Shaping an antibody against a HicB family protein

The target is a HicB family protein from Cyanophyceae, the cyanobacteria, and the sequence used here may cover just one domain of it. The site of interest lies near the start of the chain, where strands and a connecting loop present a mix of acidic and nonpolar side chains.

Target sequence: MKLSIELDTEEDGRFIAAVPEIPGVLVYGFTQQEAIAKAQALALRVLAEQVEHGEATQQLLTLFRLPPELATESIASTST

The binder is an antibody Fv, the paired variable domains of a heavy and a light chain: VH: QVQLQQSGAELVKPGASVKLSCKASGYTFTDYYMNWVRQRPEQGLEWIGWIRTDNGNTQYNEKFKGKATLTTDTSSSTAYMQLSRLTSEDSAVYFCARGKIKRPFDYWGQGTLVTVSA VL: DIVMTQSPATLSVTPGDRVSLSCRASQSINYFLHWYQQKSHESPRLLIKYATTLISGIPSRFSGSGSGSDFTLSINSVEPEDVGVYYCQNSFSTVATFGAGTKLELK

Predicted starting complex, target first:
């Protein structure tokens, strides 16, 4: 799973960082590194919420290996 | 000065295809996506899709998959939209608009009128 | 897909009126809501980005408010040149959607 950072600047000199692949992830920072870190953190929080609500993509879920005893059952995408 | 110049009006028969163009100037073409928007007579705006001008990747509104095909030519800073198998329902004004994911469409072309008539 | 619902469909006003145009999203889109003005025979023009940020060069009589799923475009003293159709547009994901528009016309 690869996520991208897009950078830009506002007219007032603030930095914008966005993660295009994740809905709702566009943030401002006073420095480039602040904006990047905020965007990364927000993206991870959005992904965590998706997992908790059974809305995660298969690509996200396969970051984890399930115990062998679950490999033969219908796999729930989250344990909510 | 950012400018999006669209190709001229098209009069076509049902079943034909048409290729519309949108030439960009006044900015670095590959820094932005190009969006396409349909507006049928006396109707609202419908987003058709976008194309990343730096790599050619696209996203379409499901309604327009199979109808619209987006391409670019970076050497001429031009975006294209091909509309296929035209019907009278495709008669509309088609706009190009500059943007990025999560960002508004800040500059628009003047629109291209497509008229499909038997 | 996120549905954007605008109301009213048509708003008839007198110059000097204070007016409000409503836009509602079918789910929370935080602040990823933009407003456009389209005058007769023209391309749409961006007025407000991210719900509340007025675009440079747009008159200060325009303002935006709201967040989440409920948004308002306000004009505090309508002028005759404000006649046209106003569209809201979400940019929350990789897919954009527009509302059906509110037509602002003079009485």
């Amino acid at each position: 799973m690869k996520l991208s950072i897009e950078l830009d600047t506002e007219e007032d000199g603030r930095f914008i960082a966005a993660v295009p692949e994740i809905p709702g992830v566009l943030v401002y920072g006073f420095t480039q590194q602040e904006a990047i870190a905020k965007a990364q953190a927000l993206a991870l929080r959005v992904l965590a919420e998706q997992v908790e609500h059974g809305e995660a993509t298969q690509q996200l879920l396969t970051l984890f290996r399930l115990p062998p005893e679950l490999a033969t059952e219908s796999i729930a995408s989250t344990s909510t | 000065q950012v400018q999006l110049q669209q190709s001229g009006a098209e009069l076509v028969k049902p079943g034909a295809s048409v290729k519309l163009s949108c030439k960009a100037s006044g900015y670095t073409f590959t820094d932005y996506y190009m969006n396409w928007v349909r507006q049928r007579p006396e109707q609202g705006l419908e987003w058709i899709g976008w194309i990343r001008t730096d790599n050619g990747n696209t996203q379409y509104n499901e309604k327009f998959k199979g109808k619209a095909t987006l391409t670019t030519d970076t050497s001429s800073s031009t975006a294209y939209m091909q509309l296929s198998r035209l019907t009278s329902e495709d008669s509309a004004v088609y706009f190009c608009a500059r943007g990025k994911i999560k960002r508004p469409f800040d500059y628009w072309g003047q629109g291209t009128l497509v008229t499909v008539s038997a | 897909d996120i549905v954007m619902t605008q109301s009213p469909a048509t708003l008839s006003v007198t110059p000097g009126d204070r007016v409000s145009l409503s836009c509602r999203a079918s789910q929370s889109i935080n602040y990823f809501l933009h407003w456009y003005q389209q005058k007769s025979h023209e391309s749409p023009r961006l007025l407000i980005k991210y719900a509340t940020t007025l675009i440079s060069g747009i008159p200060s009589r325009f303002s935006g408010s709201g967040s989440g799923s409920d948004f308002t475009l306000s004009i505090n003293s309508v002028e005759p040149e404000d006649v046209g159709v106003y569209y809201c547009q979400n940019s929350f994901s990789t897919v954009a959607t527009f509302g059906a528009g509110t037509k602002l016309e003079l009485k």

Residues are numbered sequentially along each chain, not by an antibody scheme. All structures and changes in binding described here are computed, not measured. Each round mutates the best design so far, beginning with a starting design that has no reliable predicted position on the target.

Round 1 changes heavy-chain Lys100 to Asn and light-chain Ser93 to Arg. Predicted affinity falls below that of the starting design. The mutations remove a positive charge from CDR-H3, the third heavy-chain binding loop, and add one to its light-chain counterpart, CDR-L3. Neither design has a dependable pose, so contacts cannot explain the loss.

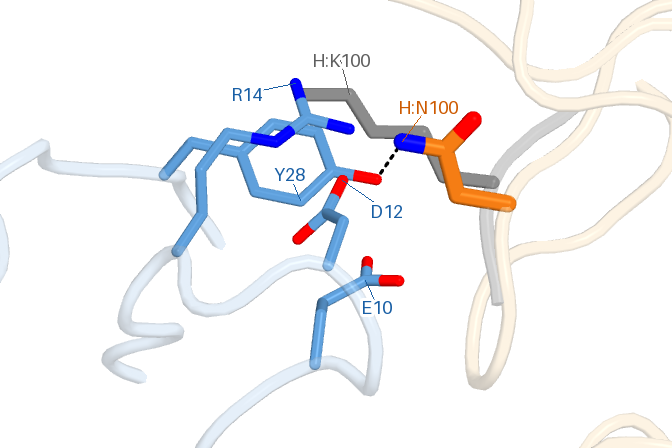
Heavy-chain Lys100 to Asn, with the old side chain in gray, the new one in orange, and target Glu10, Asp12, Arg14 and Tyr28 in blue. In every panel, a dashed line is a polar contact in that particular model; the text follows the consensus of the predictions, so the two can differ.

Round 2 changes heavy-chain Tyr33 to Lys and light-chain Phe32 to Thr. Modelled binding deteriorates. The first binding loop of each chain gives up an aromatic ring for a polar side chain. That may remove useful packing surface, but the antibody's placement remains too uncertain to tell.

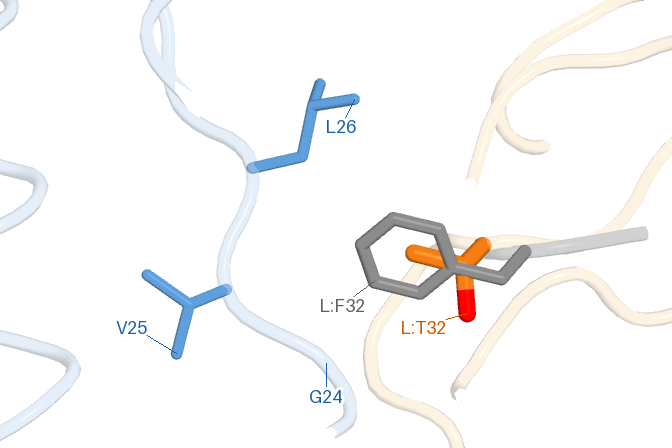
Light-chain Phe32 to Thr, with target Gly24, Val25 and Leu26.

In round 3, introducing heavy-chain Tyr33 to Leu, light-chain Ser93 to Leu and light-chain Thr94 to Val lowers predicted affinity. All three replace a hydroxyl-bearing side chain with hydrocarbon. Making CDR-H1 and CDR-L3 greasier in this way yields no well-defined interface.

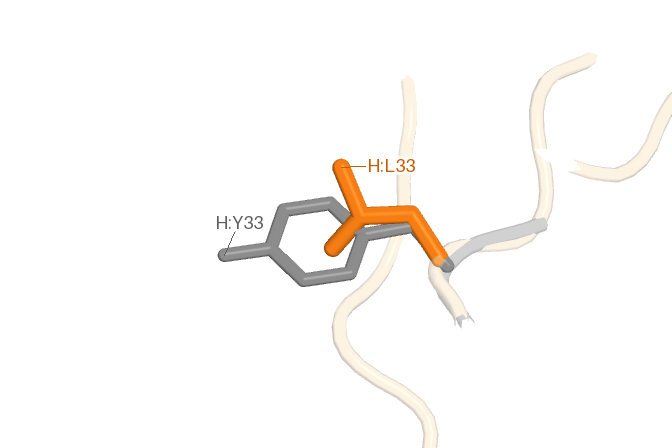
Heavy-chain Tyr33 to Leu, with no target residue near enough to be drawn.

The round 4 variant, with heavy-chain Tyr33 to His, Ile101 to Tyr and Arg103 to Lys, is predicted to be a weaker binder than the starting design. CDR-H1 gets a smaller ring, while CDR-H3 gains a ring and keeps its charge. There are still no trustworthy contacts to interpret.

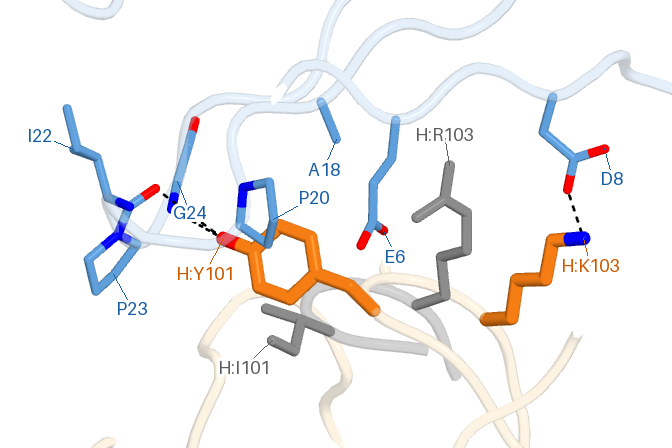
Heavy-chain Arg103 to Lys and Ile101 to Tyr, with target residues including Glu6, Asp8, Ala18 and Pro20.

Given light-chain Phe32 to Met and Phe92 to Thr in round 5, binding is expected to diminish. CDR-L1 and CDR-L3 each lose a flat, rigid ring, one to a flexible side chain and one to a small polar one. The pose stays unresolved, and so does the cause.

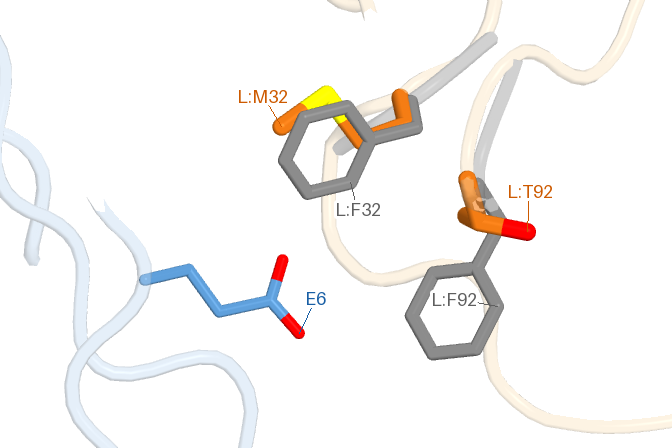
Light-chain Phe32 to Met and Phe92 to Thr, with target Glu6.

Round 6 pairs heavy-chain Lys100 to Tyr with light-chain Phe92 to Gly. Computed affinity is lower than at the start. CDR-H3 trades a charge for a ring, and glycine may loosen CDR-L3, though no convincing complex emerges to check that idea against.

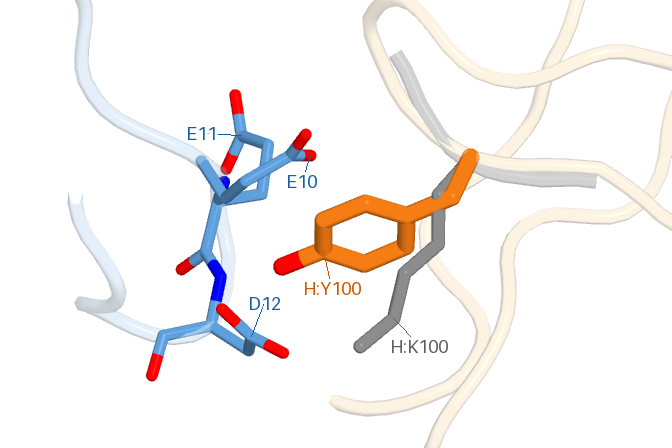
Heavy-chain Lys100 to Tyr, with target Glu10, Glu11 and Asp12.

Round 7 changes heavy-chain Lys100 to Arg and light-chain Phe92 to Trp. Predicted binding worsens. Both mutations keep the original chemistry, positive or aromatic, in a larger form. The antibody still has no settled place on the target, leaving the decline unexplained.

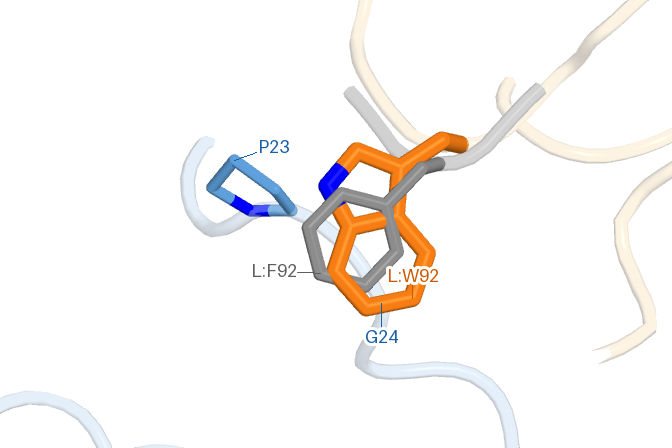
Light-chain Phe92 to Trp, with target Pro23 and Gly24.

In round 8, introducing heavy-chain Lys100 to Arg, heavy-chain Arg103 to Asp and light-chain Phe32 to Tyr reduces modelled affinity. A new negative charge in CDR-H3 could be unwelcome on an acid-rich target, but without a reliable pose this is only a guess. The starting design remains the best design so far.

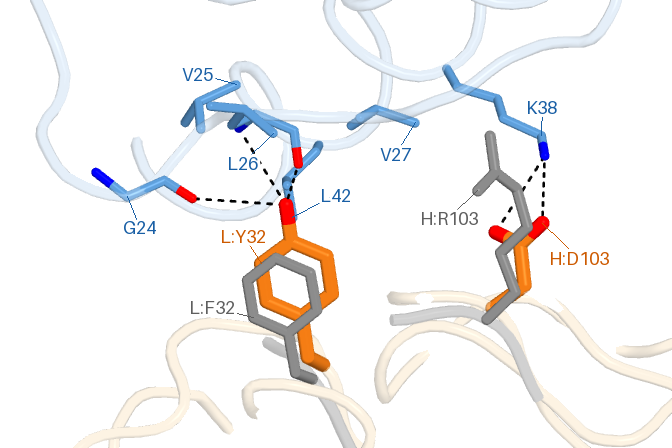
Light-chain Phe32 to Tyr and heavy-chain Arg103 to Asp, with target residues including Gly24, Val25, Leu26 and Val27.

The round 9 variant carries heavy-chain Lys102 to Phe, light-chain Lys49 to Arg and light-chain Thr94 to Gln. It is predicted to be a far stronger binder, and it adopts a well-defined pose. Heavy-chain Phe102, in CDR-H3, nestles against target Ala18, Val19, Pro20, Pro23, Val25 and Leu26, a nonpolar patch that should suit a ring much better than a charged lysine. Light-chain Arg49, a framework residue, forms a salt bridge with target Glu10. Light-chain Gln94, in CDR-L3, rests on target Pro20 and hydrogen-bonds to its backbone. Each is a plausible contributor, but their effects cannot be separated. All three mutations carry forward.

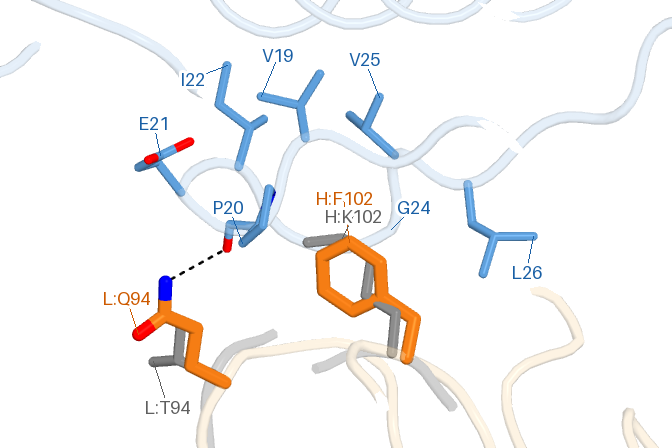
Heavy-chain Lys102 to Phe and light-chain Thr94 to Gln, with target residues including Val19, Pro20, Val25 and Leu26.

Given heavy-chain Phe102 to Trp, light-chain Phe32 to Arg and light-chain Gln94 to Glu in round 10, binding is expected to be much weaker than in the best design so far. The defined pose is lost. Tryptophan may be too bulky for the nonpolar patch, and arginine puts a charge where light-chain Phe32 lies against target Gly24 and Leu26. Glutamate, unlike glutamine, cannot donate a side-chain hydrogen bond to the backbone of target Pro20. Any of these could be responsible.

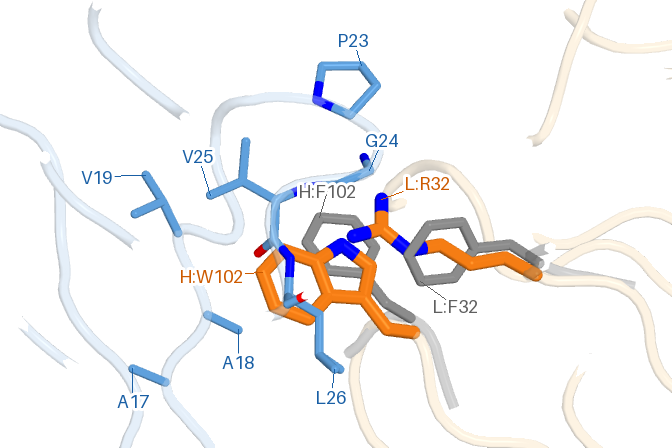
Heavy-chain Phe102 to Trp and light-chain Phe32 to Arg, with target residues including Ala18, Val19, Gly24 and Leu26.

Round 11 changes light-chain Phe32 to Tyr, Tyr50 to Asp and Phe92 to Leu. Predicted affinity drops sharply, and the placement becomes uncertain. Before mutation, the two phenylalanines together cover target Pro23, Gly24 and Leu26, while light-chain Tyr50, in CDR-L2, grazes target Leu26 and Tyr28. Adding a hydroxyl and a charge near this largely nonpolar surface, while removing a ring from target Pro23, probably spoils the fit.

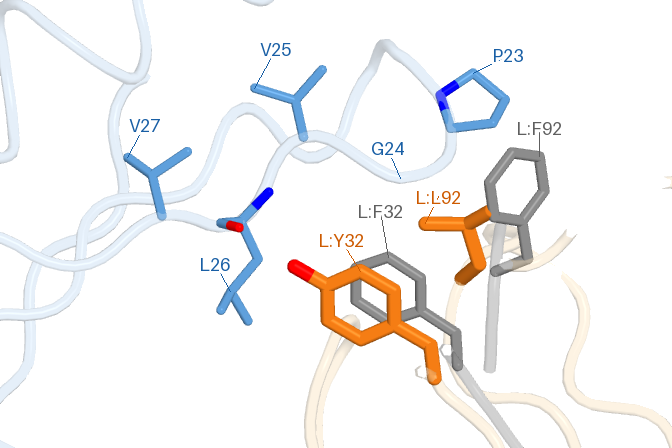
Light-chain Phe32 to Tyr and Phe92 to Leu, with target Pro23 through Val27.

Round 12 changes heavy-chain Phe102 to Leu and light-chain Phe92 to Tyr. Modelled binding deteriorates greatly, with no dependable pose left. Leucine is hydrophobic but may not span the patch from target Ala18 to Leu26 as the ring does. Light-chain Phe92 sits against target Pro23 and Gly24, with a backbone-to-backbone hydrogen bond to the glycine, and an added hydroxyl could disturb that seating. Even conservative mutations can be costly as a pair.

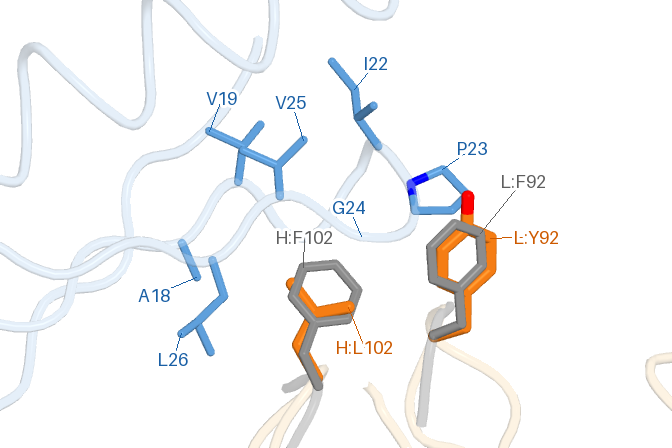
Heavy-chain Phe102 to Leu and light-chain Phe92 to Tyr, with target residues including Ala18, Pro23, Gly24 and Leu26.

In round 13, introducing heavy-chain Arg52 to Ile and Lys100 to Leu steeply lowers predicted affinity. In the best design so far, this CDR-H2 arginine forms a salt bridge with target Glu6, and the CDR-H3 lysine forms one with target Asp8. Hydrocarbon side chains can make neither, and the pose is no longer reliable. This suggests that charge pairing along the acidic strand helps hold the antibody in place.

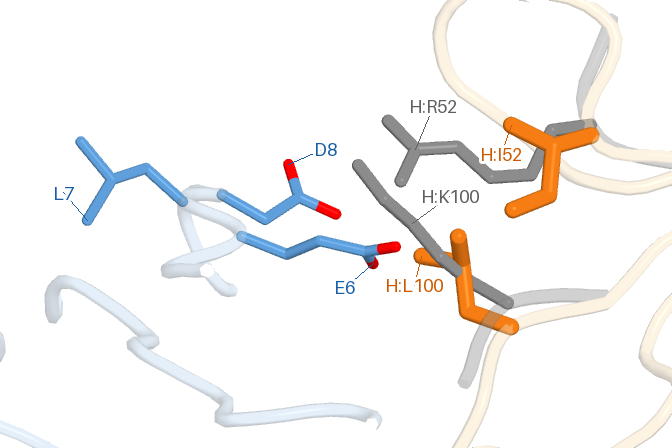
Heavy-chain Arg52 to Ile and Lys100 to Leu, with target Glu6, Leu7 and Asp8.

The round 14 variant, with light-chain Tyr31 to Val, Phe32 to Pro and Phe92 to Tyr, is computed to be a far weaker binder, with no clear placement. Light-chain Tyr31 only brushes target Leu26, so the other mutations seem likelier causes. Proline removes the ring lying on target Gly24 and Leu26 and may reshape CDR-L1. The tyrosine at light-chain position 92 also appears in round 12, which makes it a suspect, though neither round tests it alone.

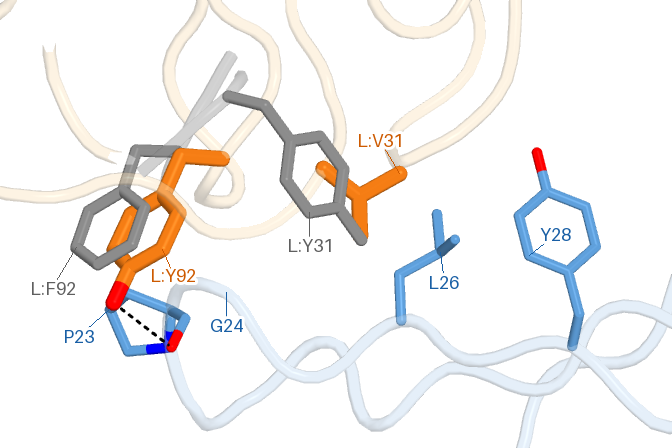
Light-chain Phe92 to Tyr and Tyr31 to Val, with target Pro23, Gly24, Leu26 and Tyr28.

Given heavy-chain Arg103 to Tyr and light-chain Tyr50 to Trp in round 15, binding is expected to improve. The CDR-H3 arginine forms a salt bridge with target Asp8 and touches target Ile16 and Leu26. Its replacement gives up the bridge and the isoleucine contact, but hydrogen-bonds to Asp8 and lies against both that residue and Leu26. Light-chain Trp50 makes solid contact with target Leu26, which the smaller tyrosine only skims.

Elsewhere, heavy-chain Phe102 gains contact with target Gly24, and light-chain Tyr31 hydrogen-bonds to the backbone of target Leu26, while heavy-chain Arg52 loses its bridge to target Glu6. Better packing and new hydrogen bonds appear to outweigh the lost charge pairs. Both mutations are kept.

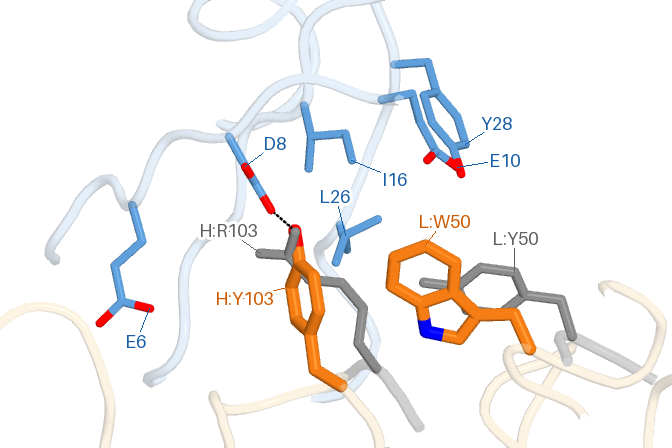
Heavy-chain Arg103 to Tyr and light-chain Tyr50 to Trp, with target residues including Asp8, Ile16, Leu26 and Tyr28.

Round 16 changes heavy-chain Asp54 to Ser and light-chain Ser93 to Thr. Predicted affinity rises above that of the best design so far. Heavy-chain position 54, in CDR-H2, has no consistent target contact before or after, yet nearby Arg52 regains its salt bridge with target Glu6. Removing a neighboring negative charge may free the arginine or ease repulsion from the acidic strand. Light-chain Thr93 touches target Pro23 as the serine does, with an extra methyl group to offer. Either mutation could account for the gain, and both carry forward.

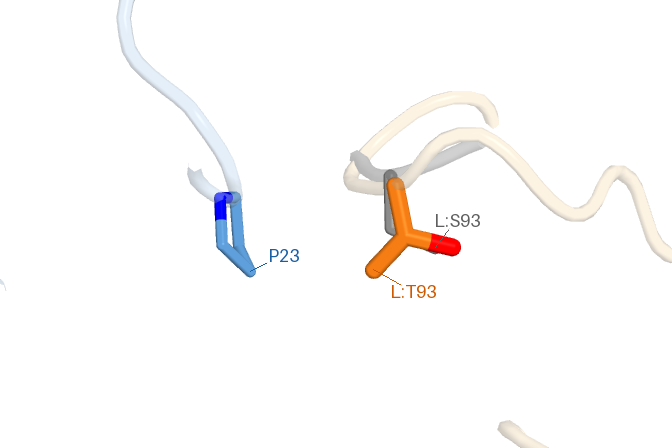
Light-chain Ser93 to Thr, with target Pro23.

Round 17 changes light-chain Tyr31 to Phe and Arg49 to Tyr. Modelled binding worsens severely, and the pose becomes unreliable. In the best design so far, light-chain Tyr31 has only a glancing contact with target Leu26, whereas light-chain Arg49 forms the salt bridge with target Glu10. Losing that bridge is the likelier cause, although the missing hydroxyl could also matter. Neither mutation is kept.

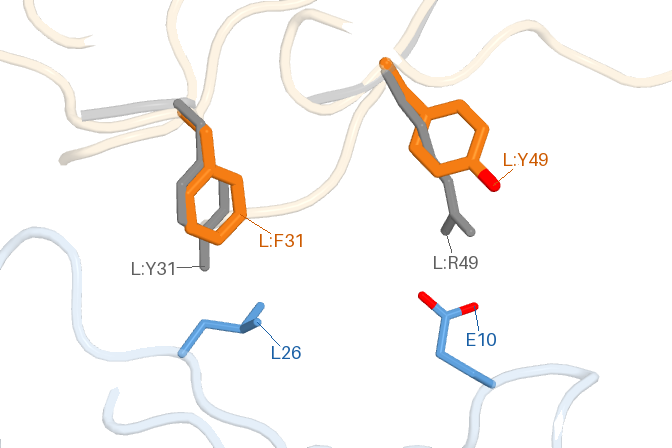
Light-chain Tyr31 to Phe and Arg49 to Tyr, with target Glu10 and Leu26.

The best design overall comes from round 16 and is predicted to bind far better than the start, with a confidently modelled interface. It carries heavy-chain Asp54 to Ser, Lys102 to Phe and Arg103 to Tyr, along with light-chain Lys49 to Arg, Tyr50 to Trp, Ser93 to Thr and Thr94 to Gln.

Final sequence: VH: QVQLQQSGAELVKPGASVKLSCKASGYTFTDYYMNWVRQRPEQGLEWIGWIRTSNGNTQYNEKFKGKATLTTDTSSSTAYMQLSRLTSEDSAVYFCARGKIFYPFDYWGQGTLVTVSA VL: DIVMTQSPATLSVTPGDRVSLSCRASQSINYFLHWYQQKSHESPRLLIRWATTLISGIPSRFSGSGSGSDFTLSINSVEPEDVGVYYCQNSFTQVATFGAGTKLELK

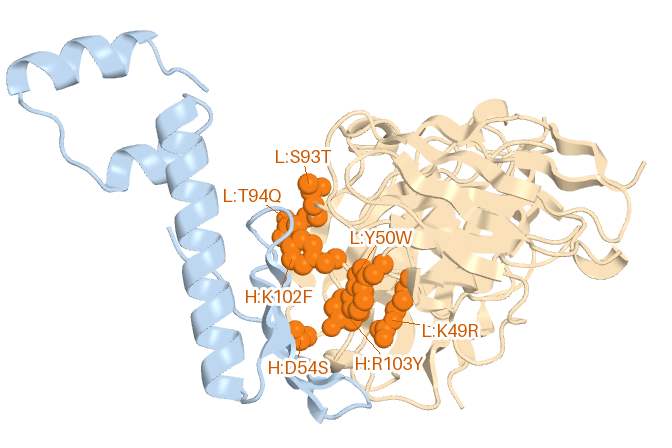
The whole final complex, with the target in pale blue, the binder in pale orange and the side chains that differ from the start as orange spheres.

Against this target, the predictions favor aromatic rings over the nonpolar stretch from Ala18 to Leu26. Heavy-chain Phe102 sits at its center, light-chain Phe32 and Trp50 and heavy-chain Tyr103 gather around target Leu26, and light-chain Phe92 and the small Thr93 cover target Pro23. Exposed target backbone is met with hydrogen bonds, from light-chain Gln94 at Pro20 and from the backbone of light-chain Phe92 at Gly24. Along the acidic strand, the predictions favor positive charges and hydroxyl donors: heavy-chain Arg52 and Tyr33 for target Glu6, heavy-chain Lys100 and Tyr103 for target Asp8, and light-chain Arg49 for target Glu10.

They disfavor replacing those basic residues with uncharged ones, putting charges against the nonpolar patch, and exchanging the phenylalanines at heavy-chain 102 or light-chain 32 and 92, even for close relatives. Because every round combines mutations, these preferences are firmer as a pattern than at any single position: well-fitted rings on the nonpolar surface, with positive partners for the acids beside it.